A lysine projects from a strand of the target, an ABM domain-containing protein from a Gammaproteobacteria bacterium, and meets the binder's backbone beside a patch of aromatic side chains. The binder is a 76-residue minibinder. Every structure and outcome here is a computed prediction, and none has been tested at the bench.

Target sequence: MPEEDNLVAHFCTYKRWQLRDRDNLEALRKLVAEEIVPRYAILPGCQKLSLELIDESDAVLTIQVWDDRTTWETVLQSEAYARWFREYQPILELWDELAIFVDEWTADALGIDPPGQSD

Starting binder: MADFKLSKKQKEEAKEMLKEIIKKAKGSYKDAKKFAKELVKESGEDNSELMLEYLEMLIVLFFIGGTLARILALVD

Predicted complex (target, then binder):
């Protein structure tokens, strides 16, 4: 009860990526949908992974929604992540042909749902 | 894989290498891997193969969901 009363609903991480070529967007979308989302869907507390095209640009935003910051920090240190890094190398090599990292940030997603509609 | 046989000092050195690698790679995963190999060779570290594998794990973590700041805080 006390810990559930704060204003923070979820924890989000953001990475911005520059497409090497705008024509890479569909290939990047397929890579996310087919290889990356399924791997994140089984991680404890990962609620969503999304890909957004930033208006009037050749940049995309990858967004991860986690139950909370502690859950995200725990998963980063987990044995499951440590075992996956070799599996991810081929995926990141394909990613590298499509886009390059620009910047990153994290944020707390604040609760804004009306009372009685959310949970 | 999380059980790398590296000392705390070696893990801290990997963190310093990671900072340089991310800066030089300018957002490219393949370049980050290339620079990791170069830095480990230049360092003359004992267990260079384990150091490189640990560093490659940190690079993957950076690209798949961690932030640099959080990854630098993980190793001990």

That lysine is Lys15. The end of the binder's third helix lies between it and the target's Tyr40, Trp72, Tyr81 and Tyr88, while the second helix faces the target's acidic Glu93, Asp96 and Glu97. Each mutant is made from the parent, meaning the best design so far, and is compared with it. All mutations are in the binder.

G65I is predicted to be very harmful. In the parent, Gly65 ends the third helix and hydrogen bonds through its backbone to the target's Trp72. The mutant cannot be placed on the target with confidence, so there are no new contacts to read. Isoleucine branches at its beta carbon, and bulk so near the main chain may fit poorly here. Gly65 stays.

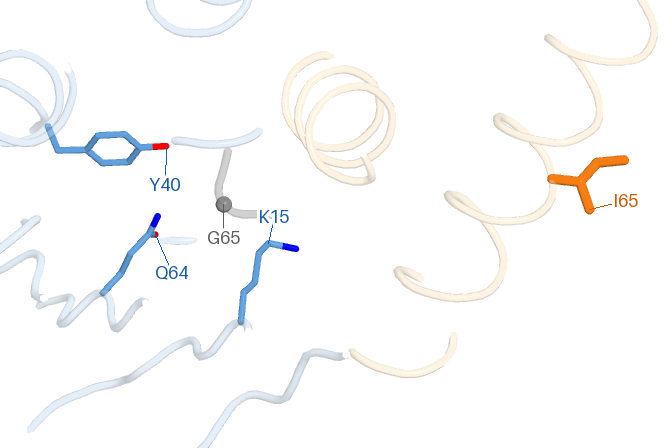
G65I laid onto the parent's pose near target Lys15, Tyr40 and Gln64, with the old side chain gray, the new one orange and target residues blue. Only one of the repeated predictions is pictured each time, with dashes for its possible hydrogen bonds; some don't hold up in repeat predictions, and the text doesn't count them.

L68K is predicted to be harmless, with no gain either. Leu68, in the fourth helix, makes a backbone hydrogen bond to the target's Glu104, and lysine keeps it. The new positive charge forms no salt bridge with that glutamate, so the contact seems indifferent to which of these side chains is present. The parent is unchanged.

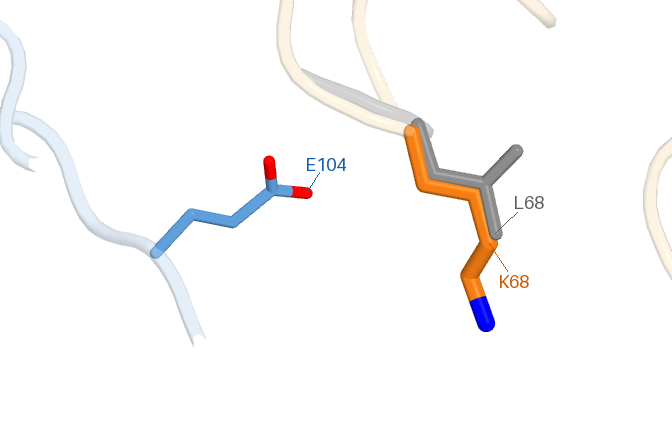
L68K beside target Glu104.

S28W is computed to be strongly unfavorable. Ser28 sits in the loop before the second helix and hydrogen bonds to the target's Asp96. With tryptophan there, no reliable binding arrangement emerges. A large ring probably cannot replace a small hydroxyl this close to the target, and serine is retained.

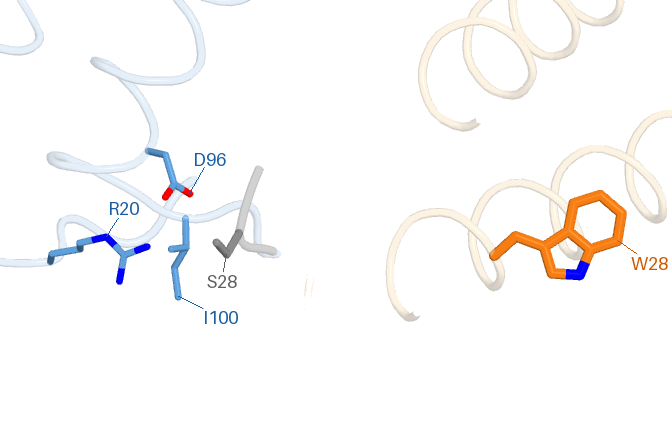
S28W overlaid on the parent's pose, with target Arg20, Asp96 and Ile100.

For I64M, the computed effect is neutral. The binder's Ile64, near the end of the third helix, makes backbone hydrogen bonds to the target's Tyr40 and Gln64 and rests against Tyr81, Tyr88 and Leu92. Methionine keeps the bonds and trades Leu92 for Trp84. One hydrophobic fit apparently serves as well as the other, and the mutation is not kept.

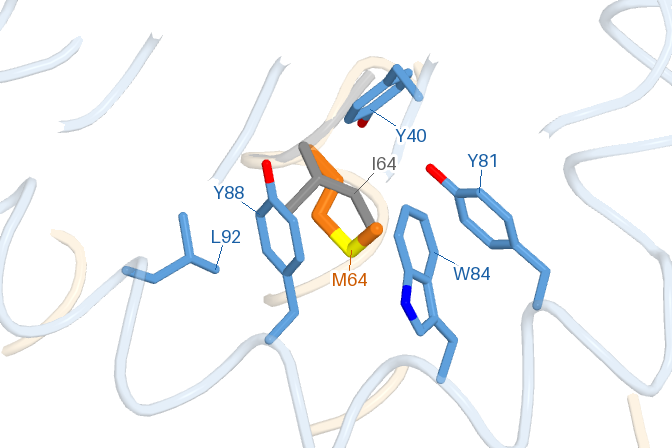
I64M among target Tyr40, Tyr81, Trp84, Tyr88 and Leu92.

M57Q is predicted to be harmless. Met57, in the third helix, lies against the target's Ala82 and Phe85, whereas glutamine touches only Phe85. Since a polar side chain of similar length does about as well, the Ala82 contact seems to count for little. Met57 remains.

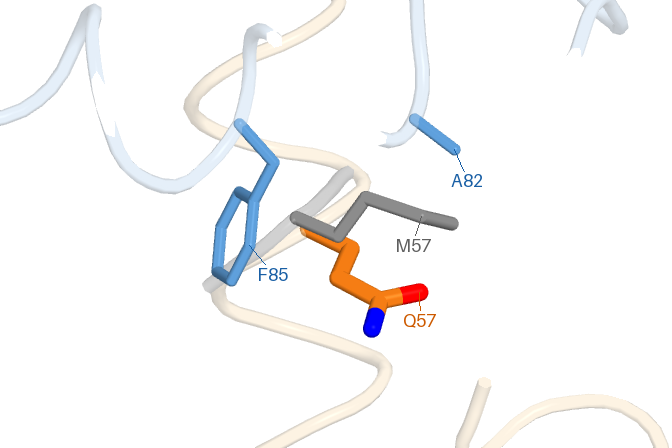
M57Q next to target Ala82 and Phe85.

S48P is likewise computed to be neutral. Neither serine nor proline makes a lasting contact with the target from this spot at the start of the third helix, and proline is often tolerated in a helix's first turn. Elsewhere the binder's Thr67 loses touch with the target's Trp72, at no evident cost. The parent stands.

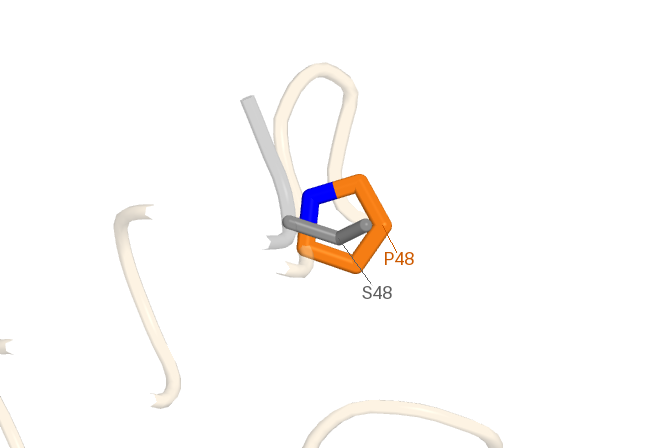
S48P, with no target residue near enough to be drawn.

The mutation F63L is computed to be unfavorable. Phe63, in the third helix, sits against the target's Trp17 and Leu92. Leucine reaches both and adds Phe101, while the binder's Lys30 gains a backbone hydrogen bond to target Asp96 and stops leaning on Glu93. These contacts do not explain the decline, though a broad, flat ring may fill the space beside Trp17 better. Phe63 is kept.

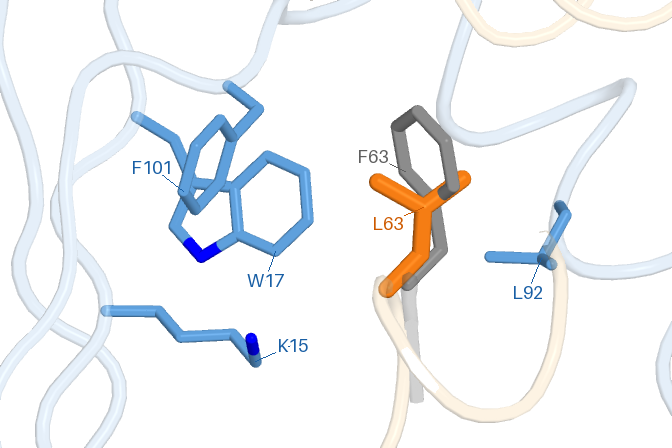
F63L with target Lys15, Trp17, Leu92 and Phe101.

K30R is predicted to be harmless. From the second helix, Lys30 lies along the target's Glu93 and Asp96 and forms a salt bridge with Glu97. Arginine does all this and bridges to Glu93 as well. The extra pairing brings no advantage, perhaps because the binder's Lys33 already pairs with Glu93. Lysine stays.

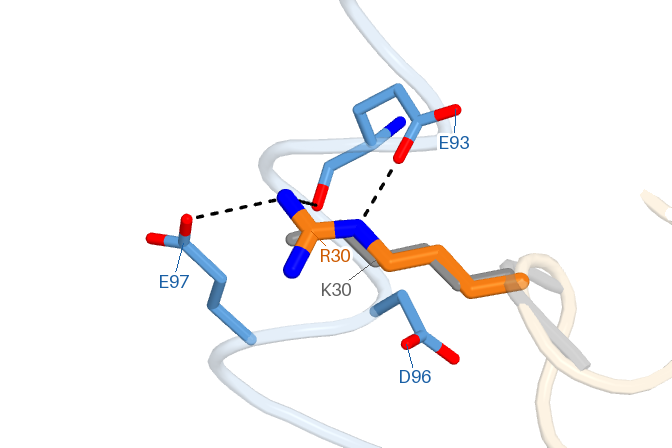
K30R facing target Glu93, Asp96 and Glu97.

I64S is computed to be favorable. Serine preserves the backbone hydrogen bonds to the target's Tyr40 and Gln64 and the contact with Tyr88. It gives up Leu92, touches Trp84, and hydrogen bonds to Tyr81 where isoleucine only rested against it. Its neighbors gain too, as the binder's Phe63 reaches target Phe101 and Gly65 adds a backbone hydrogen bond to target Tyr40. Methionine also reached Trp84 without benefit, so the likelier explanation is that a small polar residue lets the helix end settle more snugly. This mutant becomes the parent.

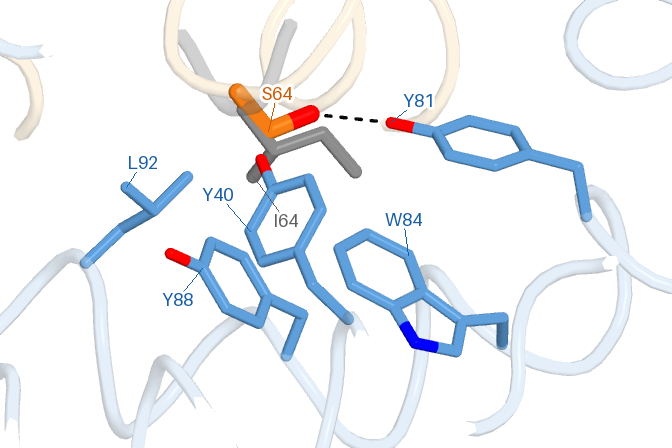
I64S among target Tyr40, Tyr81, Trp84, Tyr88 and Leu92.

G27D is predicted to be highly harmful. The loop residue Gly27 makes a main-chain to main-chain hydrogen bond with the target's Phe101. Aspartate loses that bond and touches Ile100 instead, and the binder moves on the target. Distant contacts go as well: binder Phe63 with target Phe101, Ser64 with Trp84, and Gly65 with Tyr40. Glycine probably permits a close backbone approach that aspartate obstructs, so it is retained.

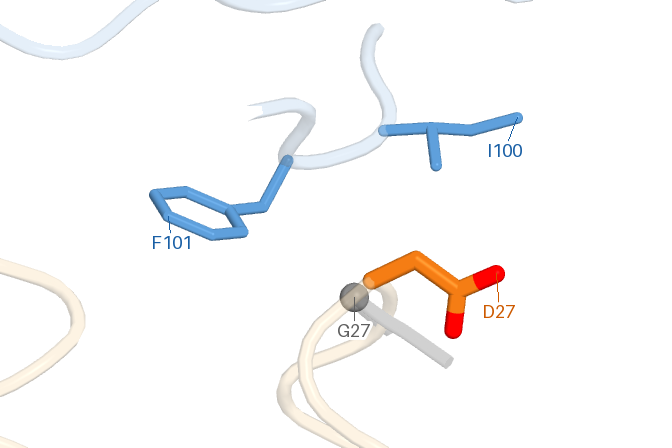
G27D near target Ile100 and Phe101.

With F4D, the computed result is essentially unchanged. Position 4 is in the binder's N-terminal loop, where neither phenylalanine nor aspartate consistently touches the target, which may be why so drastic a swap is tolerated. A backbone hydrogen bond appears between binder Gly65 and target Tyr81 without improving the design. The mutation is not carried forward.

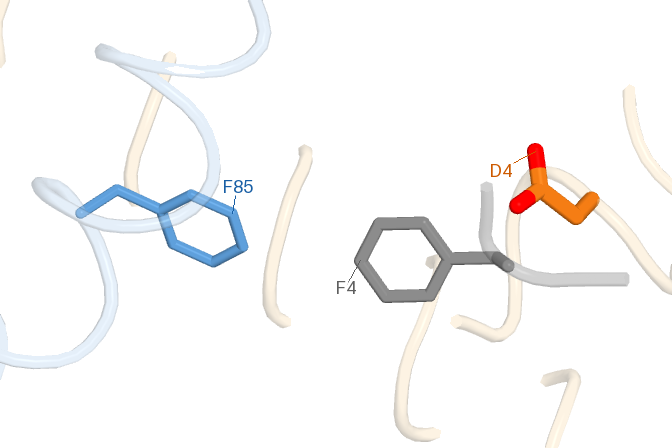
F4D shown with target Phe85.

G65M is predicted to be helpful. Methionine keeps glycine's backbone hydrogen bonds to the target's Tyr40 and Trp72, and extends into a hydrophobic pocket lined by Tyr40, Leu43, Trp66, Leu76, Tyr81 and Trp84. The binder's Met57 and Leu61 also gain backbone hydrogen bonds to Tyr81, and Met57 now lies against that residue. A flexible, unbranched chain seems able to fill the pocket without disturbing the main chain. The earlier G65I was made with Ile64 next door, so that comparison is imperfect. The design with Ser64 and Met65 is the new parent.

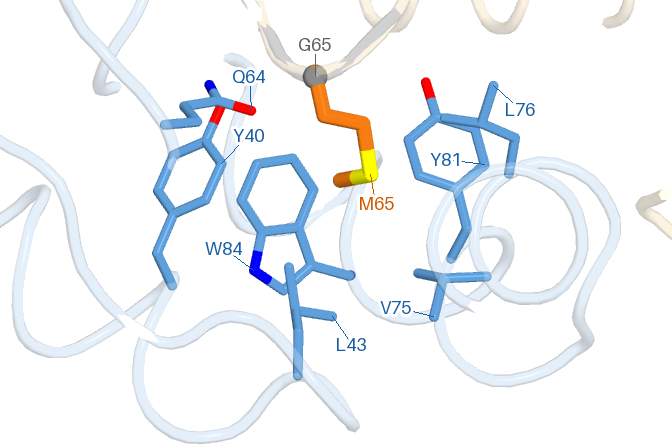
G65M surrounded by target Tyr40, Leu43, Gln64, Val75, Leu76, Tyr81 and Trp84.

M65V is computed to be strongly unfavorable. The binder repositions, and valine meets the target's Ile36, Thr62, Tyr88 and Trp95 instead of methionine's pocket. Its backbone bonds to target Thr62 and Tyr88 in place of Tyr40 and Trp72. Binder Met57 lets go of target Tyr81, and Met1 loses a main-chain bond with Gln77. New contacts, including binder Ser64 with target Lys15 and Gly66 with Tyr40, do not compensate. Valine and isoleucine share a beta branch that glycine and methionine lack, which suggests that shape matters here more than hydrophobicity alone. Met65 stays.

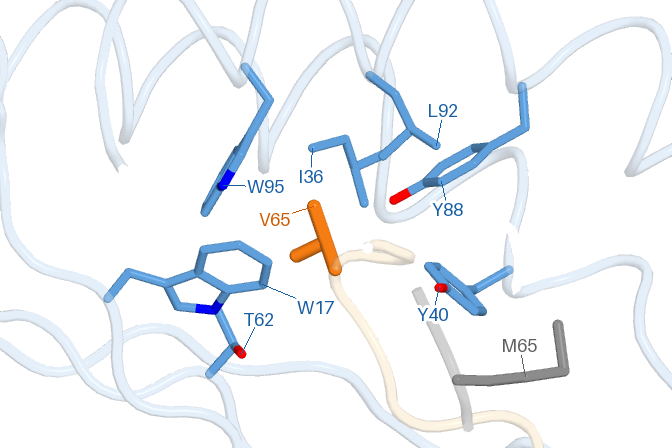
M65V with the parent laid onto the mutant's pose, showing target Trp17, Ile36, Tyr40, Thr62, Tyr88, Leu92 and Trp95.

L68A is predicted to be very harmful. Alanine touches the target's Trp72, and the backbone hydrogen bond to Glu104 passes from binder position 68 to Ala69. Binder Met57 loses target Tyr81 and Leu61 loses Leu76, while Met65 picks up target Ile36 and Thr62. Because lysine was tolerated, a longer side chain may be needed to hold this segment in register, although the contacts do not show how. Leu68 is kept.

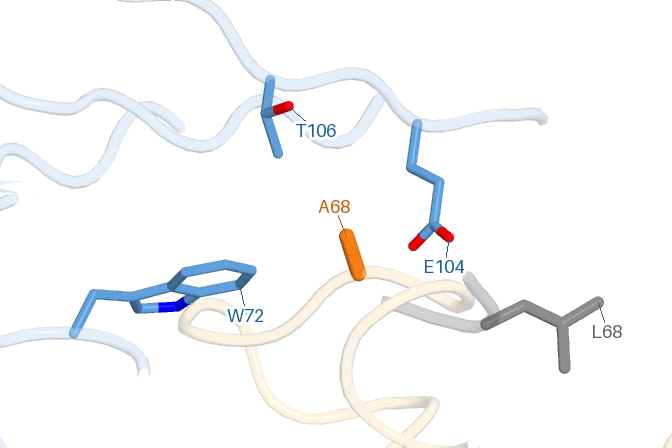
L68A with the parent laid onto the mutant's pose, near target Trp72, Glu104 and Thr106.

Y29A is predicted to be harmless. Tyr29, in the second helix, lies against the target's Leu92, Glu93 and Asp96, with a backbone hydrogen bond to Asp96. Alanine loses only Glu93, and the binder's Val60 gains a contact with target Tyr88. The ring appears dispensable, but removing it brings no gain and the parent stands.

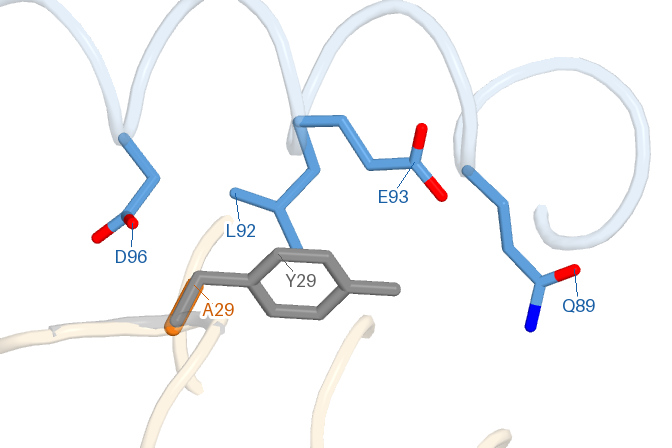
Y29A beside target Gln89, Leu92, Glu93 and Asp96.

S28R is computed to be severely unfavorable. Ser28 hydrogen bonds to the target's Asp96, and although arginine could in principle pair with that aspartate, the mutant yields no trustworthy placement. Tryptophan had the same effect, which points to a lack of room for large side chains, whether aromatic or charged. Ser28 remains.

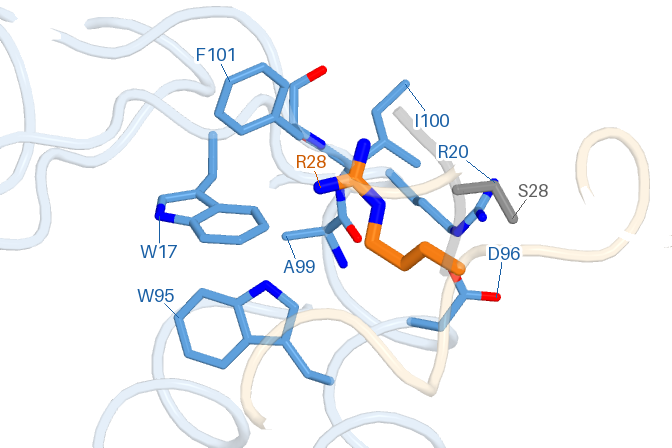
S28R overlaid on the parent's pose, with target Trp17, Arg20, Trp95, Asp96, Ile100 and Phe101.

The best design overall carries I64S and G65M. It is predicted to improve on the start, and its interface is modelled with confidence.

Final binder: MADFKLSKKQKEEAKEMLKEIIKKAKGSYKDAKKFAKELVKESGEDNSELMLEYLEMLIVLFFSMGTLARILALVD

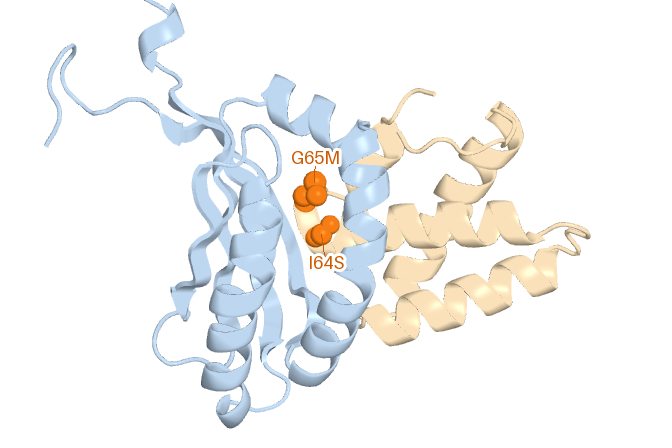
The whole final complex, with the target pale blue, the binder pale orange and the side chains that differ from the start as orange spheres.

Against this target, the predictions favor a binder anchored by the end of its third helix, with backbone hydrogen bonds to the target's Lys15, Tyr40, Gln64, Trp72 and Tyr81. Binder position 65 does best with a long, unbranched hydrophobic side chain, methionine, in the pocket by target Leu43, Trp66 and Trp84. Position 64 prefers serine to larger hydrophobic residues, though its hydrogen bond to target Tyr81 is not seen in the final model. Position 63 prefers phenylalanine to leucine, and position 68 accepts leucine or lysine.

At the other anchor, the predictions favor Gly27 and Ser28 in the binder's loop, close against the target's Phe101 and Asp96. Lysine and arginine serve equally at binder position 30, facing the acidic patch, and positions 4, 29, 48 and 57 tolerate the substitutions tried. The changes to avoid are beta-branched residues at 65, alanine at 68, aspartate at 27 and bulky side chains at 28.